The target is the ESX-1 secretion-associated protein EspC from Rhodococcus.

Target sequence: MSKELWVDPADLDGLARSLRELSVQTAPARTYLDRWLSLSTASGRAFFEVTKSIAEVRNRLDENYATLGSLSDRSATELETTANMYRTTDHDYAAKLDRTYVGEK

Starting minibinder: SELKKEHAKLPGGAEEAKKMDELMGKIKGPFEELKVIRQQLIDIVNDDNESDDAKEKSKEFIRRISKVLNNPPKV

Modelled complex:
Amino acid sequence: MSKELWVDPADLDGLARSLRELSVQTAPARTYLDRWLSLSTASGRAFFEVTKSIAEVRNRLDENYATLGSLSDRSATELETTANMYRTTDHDYAAKLDRTYVGEK
Amino acid sequence: SELKKEHAKLPGGAEEAKKMDELMGKIKGPFEELKVIRQQLIDIVNDDNESDDAKEKSKEFIRRISKVLNNPPKV
């Protein structure tokens, strides 16, 4: 078995936790941006074009953070699943070797 | 950036890391646009032909944009 196939499941779980935390932090980021960049569309004349630009930027940021949150959460779940698969495969292989090699070669 | 490096070490992780990097880049661009917008609002405040209402509203949005630019989300 080459070292390139060897993955420590604990490292996958660590990465998954980091991605899950990133995902959790996107919701406060969206709320913060909505709070500070939301427009009251009361009376605006000469700066109407500028207020439209602000709204467009707010909407793009909100969409980007939502997408980041969804991608990070999905990636974290996939890493956890992968780590569990490696644990099962590694455990089964070690048990097979113990039955085969009594007295250790 | 650290997450990107660790993603790239896993099978299929290079593609996922690339998507993450693209999304982080998409977030940075709008923040740069806010700087341009803030300057446009400053120009309104300094324009003697603009109404007091437009100037006052522009000052408020300058404050809001400055808040966001000086304290961006940590994500």
């Amino acid at each position: 078995m080459s070292k390139e196939l060897w993955v420590d499941p604990a490292d996958l779980d660590g990465l998954a936790r980091s991605l899950r935390e990133l995902s959790v932090q996107t919701a406060p980021a969206r709320t913060y941006l909505d709070r500070w960049l939301s427009l009251s569309t009361a009376s605006g004349r000469a700066f109407f074009e500028v207020t439209k630009s602000i709204a467009e930027v707010r909407n793009r940021l909100d969409e980007n953070y939502a997408t980041l949150g969804s991608l990070s959460d999905r990636s974290a779940t996939e890493l956890e699943t992968t780590a569990n698969m490696y644990r099962t495969t590694d455990h089964d292989y070690a048990a097979k070797l113990d039955r085969t090699y009594v007295g250790e070669k | 950036s650290e997450l990107k490096k660790e993603h790239a070490k896993l099978p299929g992780g290079a593609e996922e890391a690339k998507k993450m990097d693209e999304l982080m880049g998409k977030i940075k661009g709008p923040f740069e646009e806010l700087k341009v917008i803030r300057q446009q609002l400053i120009d309104i405040v300094n324009d003697d032909n603009e109404s007091d209402d437009a100037k006052e509203k522009s000052k408020e949005f300058i404050r809001r944009i400055s808040k966001v630019l000086n304290n961006p989300p940590k994500v």

All structures and changes in binding described here were computed, not measured.

## Variant 1: Ile37→Pro/Val68→Arg

In the starting binder, the first baseline, Ile37 of helix 2 lay against target Ser53 and Ile54, and Val68 of helix 3 against target Trp36 and Leu37. Mutating both was predicted to be strongly deleterious. No reliable binding pose emerged. Proline may have distorted the helix, or arginine may have brought bulk and charge into a hydrophobic patch.

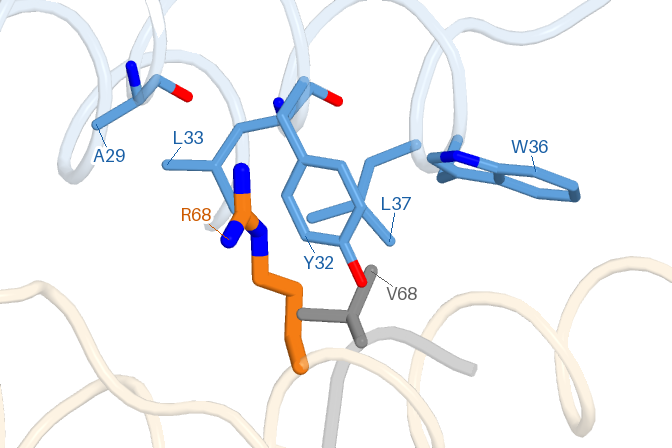
Val68→Arg overlaid on the baseline pose, with the old side chain gray, the new one orange, and target residues including Trp36 and Leu37 blue. The close-ups each come from a single predicted structure, whose polar contacts are dashed; a bond that most other predictions lack is treated as absent in the text.

## Variant 2: His7→Ile/Lys67→Arg

His7 in binder helix 1 touched target Leu15, while Lys67 in helix 3 met target Trp36 and made a backbone hydrogen bond with Tyr32. The pair was predicted to be neutral and was not kept. Ile7 contacted target Leu19 instead, and Arg67 preserved the lysine's charge and contacts.

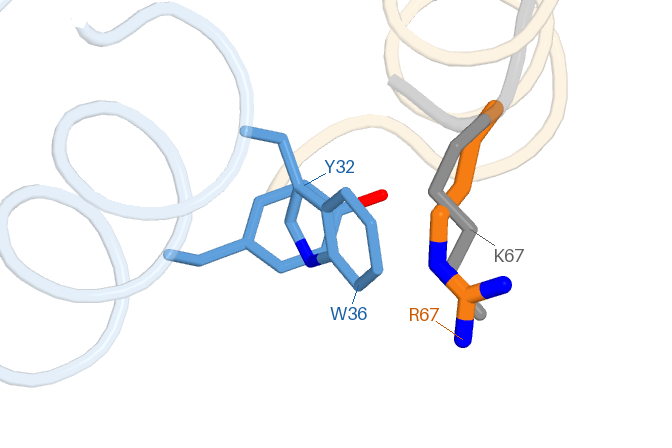
Lys67→Arg beside target Tyr32 and Trp36.

## Variant 3: Leu23→Ile/Pro30→Leu

On binder helix 2, Leu23 contacted target Thr67 and Leu68, and Pro30 only target Leu61. The mutations were predicted to stabilize the complex, and this variant became the baseline. Ile23 added target Asn64, and Leu30 spanned target Val57, Arg60 and Leu61, although binder Glu33 lost its salt bridge to Arg60. Replacing proline plausibly improved both helix geometry and hydrophobic coverage, but neither mutation was tested alone.

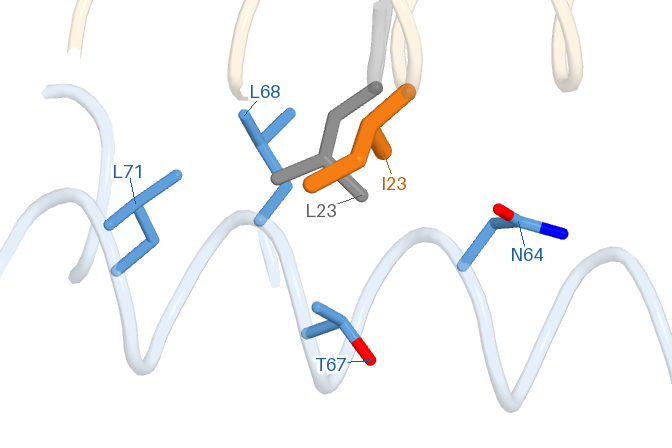
Leu23→Ile among target Asn64, Thr67, Leu68 and Leu71.

## Variant 4: Lys26→Ala

Lys26 in binder helix 2 rested on target Asn64. Truncating it left predicted binding about the same, so lysine stayed. Alanine only grazed Asn64, suggesting that the longer side chain contributed little.

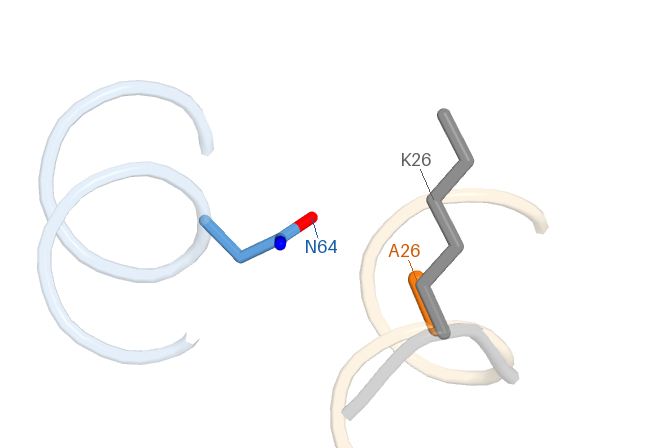
Lys26→Ala next to target Asn64.

## Variant 5: Leu30→His/Leu41→Ile

Along binder helix 2, Leu30 covered target Val57, Arg60 and Leu61, and Leu41 met target Phe47 and Val50. This variant was a far poorer predicted binder and was discarded. In a shifted pose, His30 hydrogen-bonded to target Asn64 but lost Val57, while Ile41 lost target Phe47. The new polar bond apparently could not replace the hydrophobic packing.

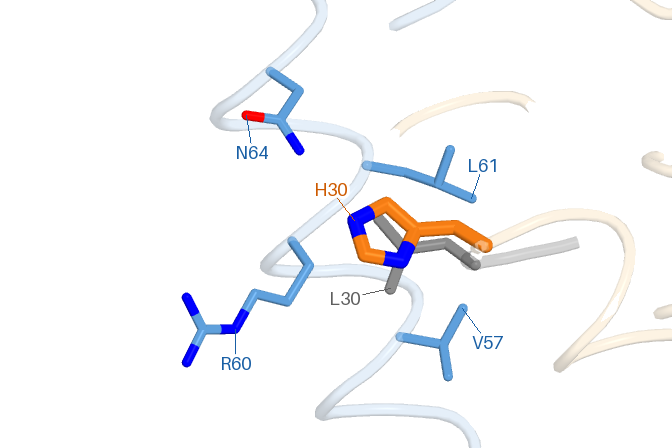
Leu30→His with target Val57, Arg60, Leu61 and Asn64.

## Variant 6: Ile23→Met/Asp53→Glu

Binder Ile23 touched target Asn64, Thr67 and Leu68, and Asp53 in helix 3 hydrogen-bonded to target Ser43. The mutations were predicted to destabilize the complex and were dropped. Glu53 kept its bond, but Met23 lost target Leu68, and binder Asn71 and Pro73 lost contacts with target Tyr32. Flexible methionine may have fitted less snugly than a branched side chain, though its effect was not isolated.

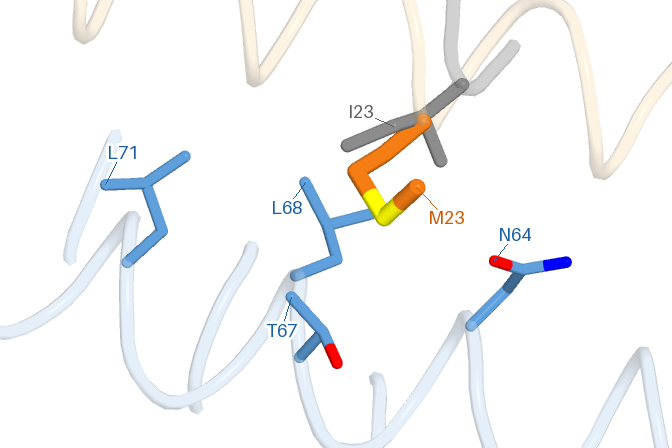
Ile23→Met near target Asn64, Thr67 and Leu68.

## Variant 7: Leu3→Tyr/Glu50→Ile

Leu3 in binder helix 1 sat against target Leu15, Ser18 and Leu19, while the binder's loop residue Glu50 skimmed target Ala46. A large destabilization was predicted, and the baseline stood. The binder adopted a different pose, with Ile50 on target Val57 and no lasting contact for Tyr3. Tyrosine may have been too bulky, or the newly hydrophobic loop may have favored another arrangement.

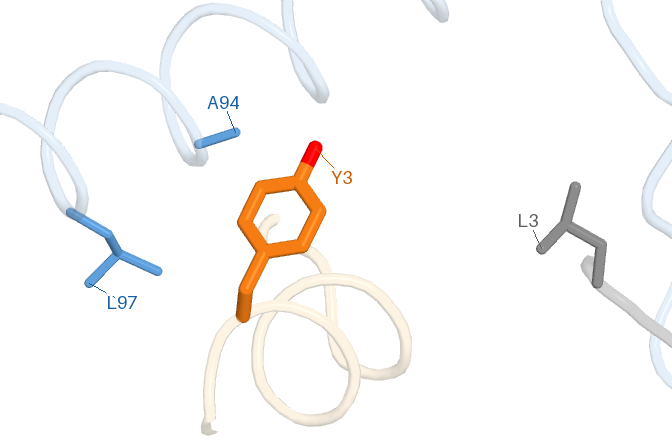
Leu3→Tyr with target Ala94 and Leu97, the old binder overlaid on the new pose.

## Variant 8: Leu10→Val/Ile37→Val

The binder's loop residue Leu10 touched target Leu12, and its Ile37 reached target Ser53, Ile54 and Val57. Shortening both was predicted to be neutral, and neither change was retained. Val37 kept only target Ile54, whereas Val10 added target Leu79 and binder His7 gained target Leu15 and Leu19. Gains and losses may have cancelled.

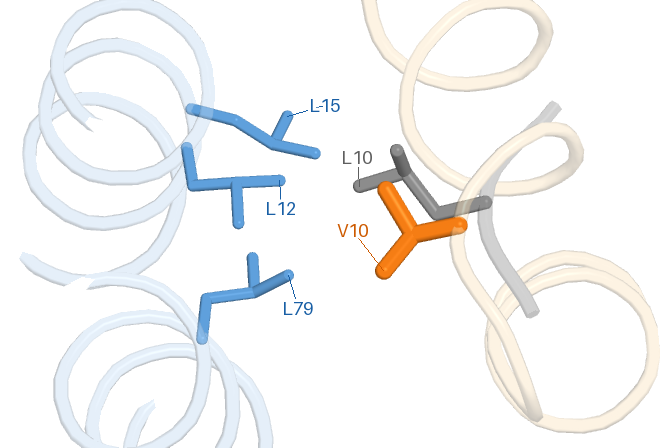
Leu10→Val near target Leu12, Leu15 and Leu79.

## Variant 9: Glu16→Ala/Arg64→Asp

Glu16 in binder helix 2 hydrogen-bonded to target Ser75, close to the like-charged Glu78. Arg64 in helix 3 lay on target Trp36 and bonded to the Ser38 backbone. Predicted stability hardly changed, leaving the baseline in place. Both bonds disappeared, but Asp64 still touched Trp36. Either the bonds mattered little or relief of charge repulsion offset their loss.

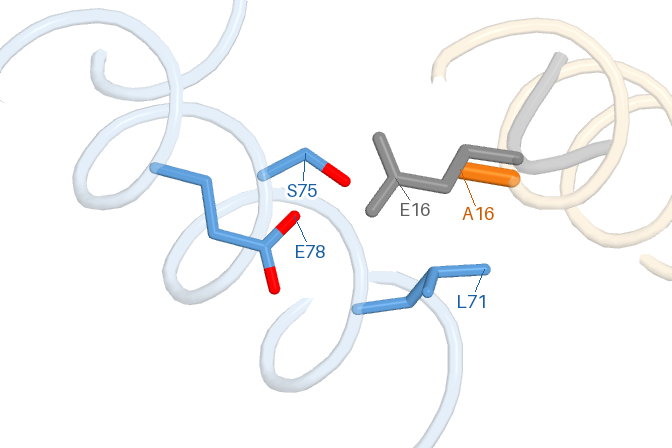
Glu16→Ala facing target Leu71, Ser75 and Glu78.

## Variant 10: Gln40→Ile/Phe61→Ile

Gln40 in binder helix 2 brushed target Val50, and Phe61 in helix 3 contacted target Ser38, Leu39, Phe47 and Ile54. The variant was a comparable predicted binder and was not adopted. Ile40 found no steady partner, and Ile61 retained target Leu39 and Phe47, suggesting that the aromatic ring was dispensable.

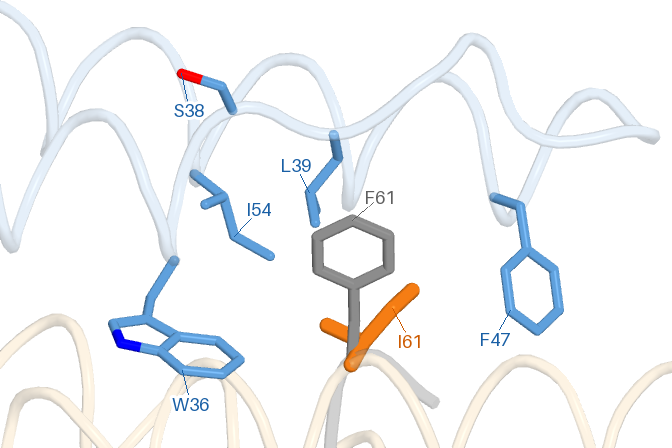
Phe61→Ile among target Ser38, Leu39, Phe47 and Ile54.

## Variant 11: Phe61→His

Binder Phe61 lay where the target's loop residues Ser38 and Leu39 met its helical Phe47 and Ile54. Histidine was predicted to be beneficial and entered the baseline. It kept all these contacts except Ser38 and hydrogen-bonded to the backbone of target Ser40. A polar side chain that could still pack probably suited this boundary between loop and hydrophobic surface.

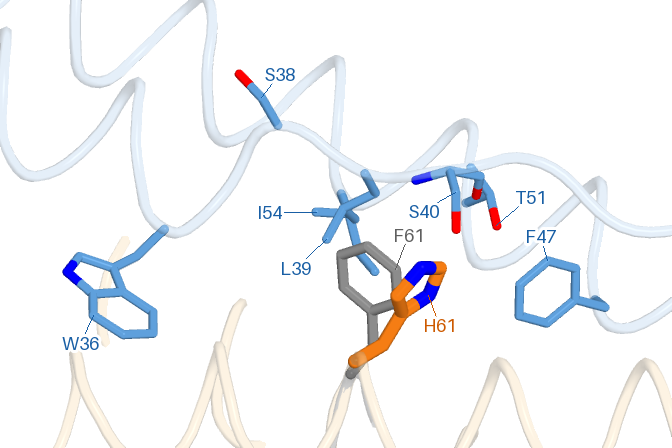
Phe61→His with target Leu39, Ser40, Phe47 and Ile54.

## Variant 12: His61→Asn

Binder His61 combined packing on target Leu39, Phe47 and Ile54 with the bond to Ser40. The mutation was predicted to be neutral, so histidine remained. Asn61 kept the packing without the bond, implying that polarity or smaller size explained the advantage over phenylalanine better than that particular bond did.

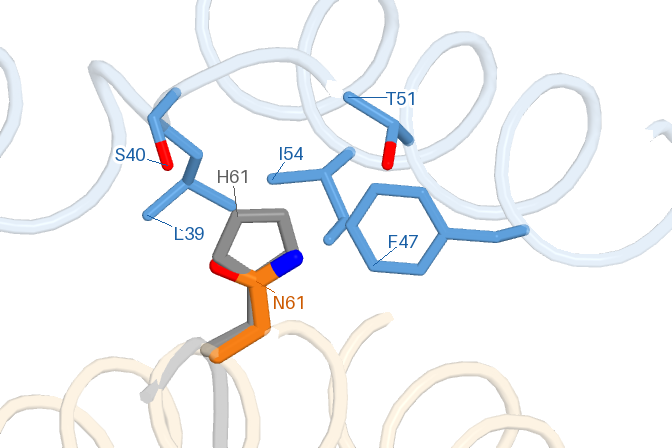
His61→Asn beside target Leu39, Ser40, Phe47 and Ile54.

## Variant 13: Arg64→Lys/Lys67→His

Binder Arg64 and Lys67 both touched target Trp36, and made backbone-mediated hydrogen bonds with target Arg35 and Tyr32, respectively. This variant was a better predicted binder and became the baseline. Both new residues kept Trp36, while Lys64 bonded to target Ser38, and His67 and neighboring Val68 packed against target Tyr32. Fuller coverage of the aromatic pair, the new loop bond, or both may have helped.

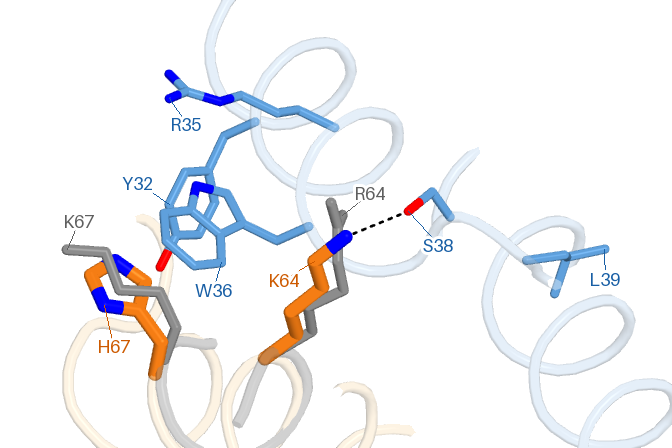
Arg64→Lys/Lys67→His near target Tyr32, Arg35, Trp36 and Ser38.

## Variant 14: Met24→Glu/His61→Phe

Met24 in binder helix 2 contacted target Leu68, and binder His61 hydrogen-bonded to target Ser40. The pair was predicted to be deleterious and was rejected. Glu24 made no persistent contact, Phe61 packed without bonding, and Lys64 lost its bond to target Ser38. Restoring phenylalanine probably undid the earlier gain, and a charge beside Leu68 may have added to the cost.

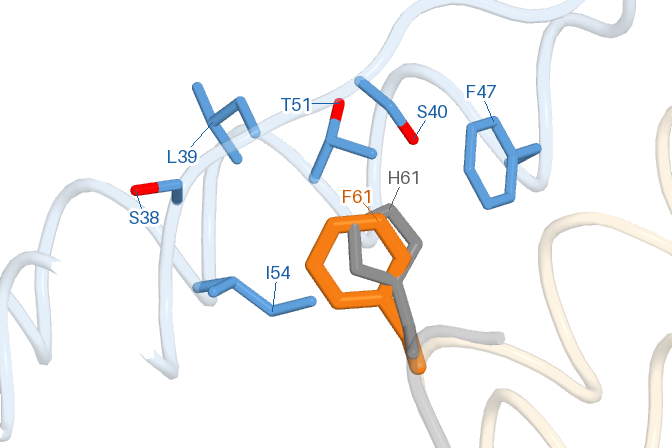
His61→Phe with target Ser38, Leu39, Ser40 and Phe47.

## Variant 15: Met24→Tyr/Ser51→Gln

Binder Met24 leaned on target Leu68, and Ser51, in a binder loop, scarcely reached target Ser43. With a neutral prediction, the variant was set aside. Tyr24 kept Leu68, apparently an adequate substitute for methionine. Binder Gln51 and Asp53 gained contacts with Ser43, and the structure did not explain why these brought no benefit.

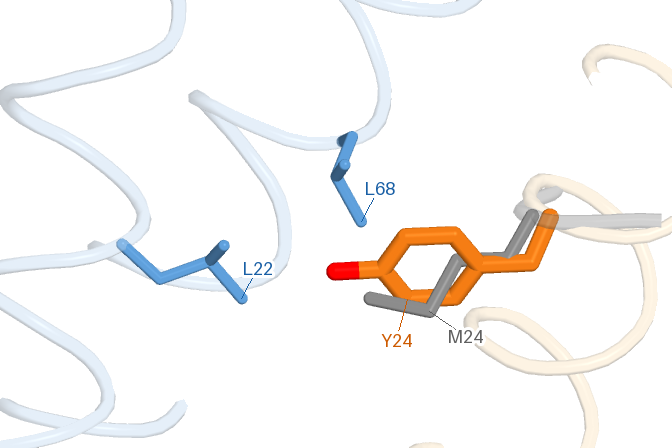
Met24→Tyr near target Leu22 and Leu68.

## Variant 16: Leu10→Met/Phe31→Leu

Binder Leu10 now only grazed target Leu79, while Phe31 in helix 2 met target Leu33 and Leu61. The mutations were predicted neither to stabilize nor to destabilize the complex and were not kept. Met10 had no steady partner and Leu31 retained only target Leu61, so the lost contacts were probably minor or offset by small gains elsewhere.

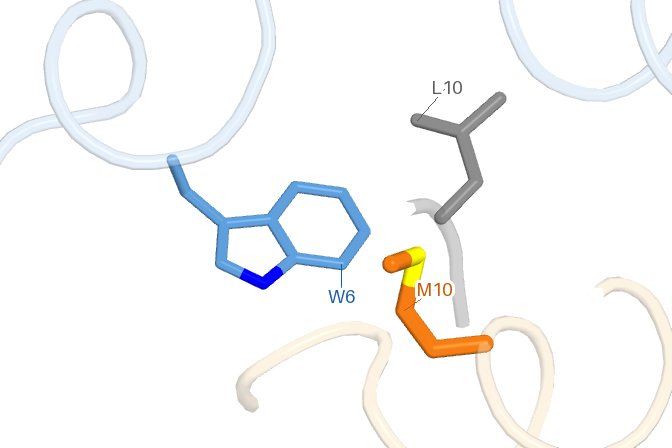
Leu10→Met with target Trp6, the old binder overlaid on the new pose.

## The final design

The best design was variant 13: SELKKEHAKLPGGAEEAKKMDEIMGKIKGLFEELKVIRQQLIDIVNDDNESDDAKEKSKEHIRKISHVLNNPPKV

It carried Leu23→Ile/Pro30→Leu/Phe61→His/Arg64→Lys/Lys67→His and was a far better predicted binder than the start, with a confidently modelled interface.

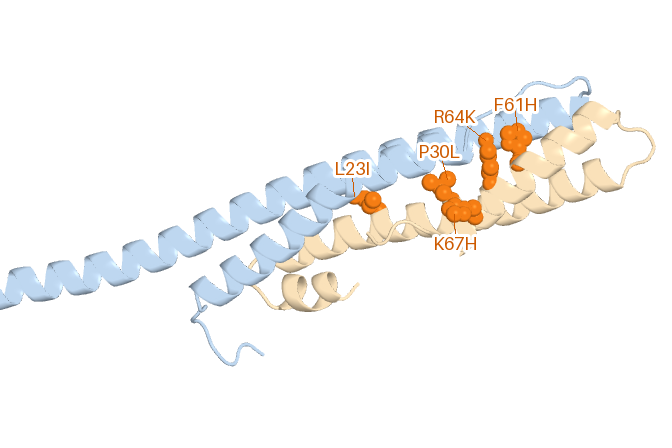
The final complex, with the target pale blue, the binder pale orange and the side chains that differ from the start as orange spheres.

The predictions favor a hydrophobic face on binder helix 2, where Ile23, Ile27, Leu30, Leu34, Ile37 and Leu41 follow the target's helical surface from Val50 to Leu68. Branched aliphatic side chains fared best at binder positions 23 and 30. On helix 3, they favor a polar residue that still packs at 61, either histidine or asparagine, and Lys64 with His67 against target Tyr32, Trp36 and Ser38. Binder Pro73 and Val75 extend the nonpolar contact but were never varied, while positions 10, 16, 26 and 40 tolerated change.

The changes to avoid are less certain because they came in pairs. The predictions argue against proline within helix 2, methionine at binder position 23, polar or charged residues at the hydrophobic positions 30, 68 and possibly 24, and a bulky ring at 3 combined with a hydrophobic loop residue at 50.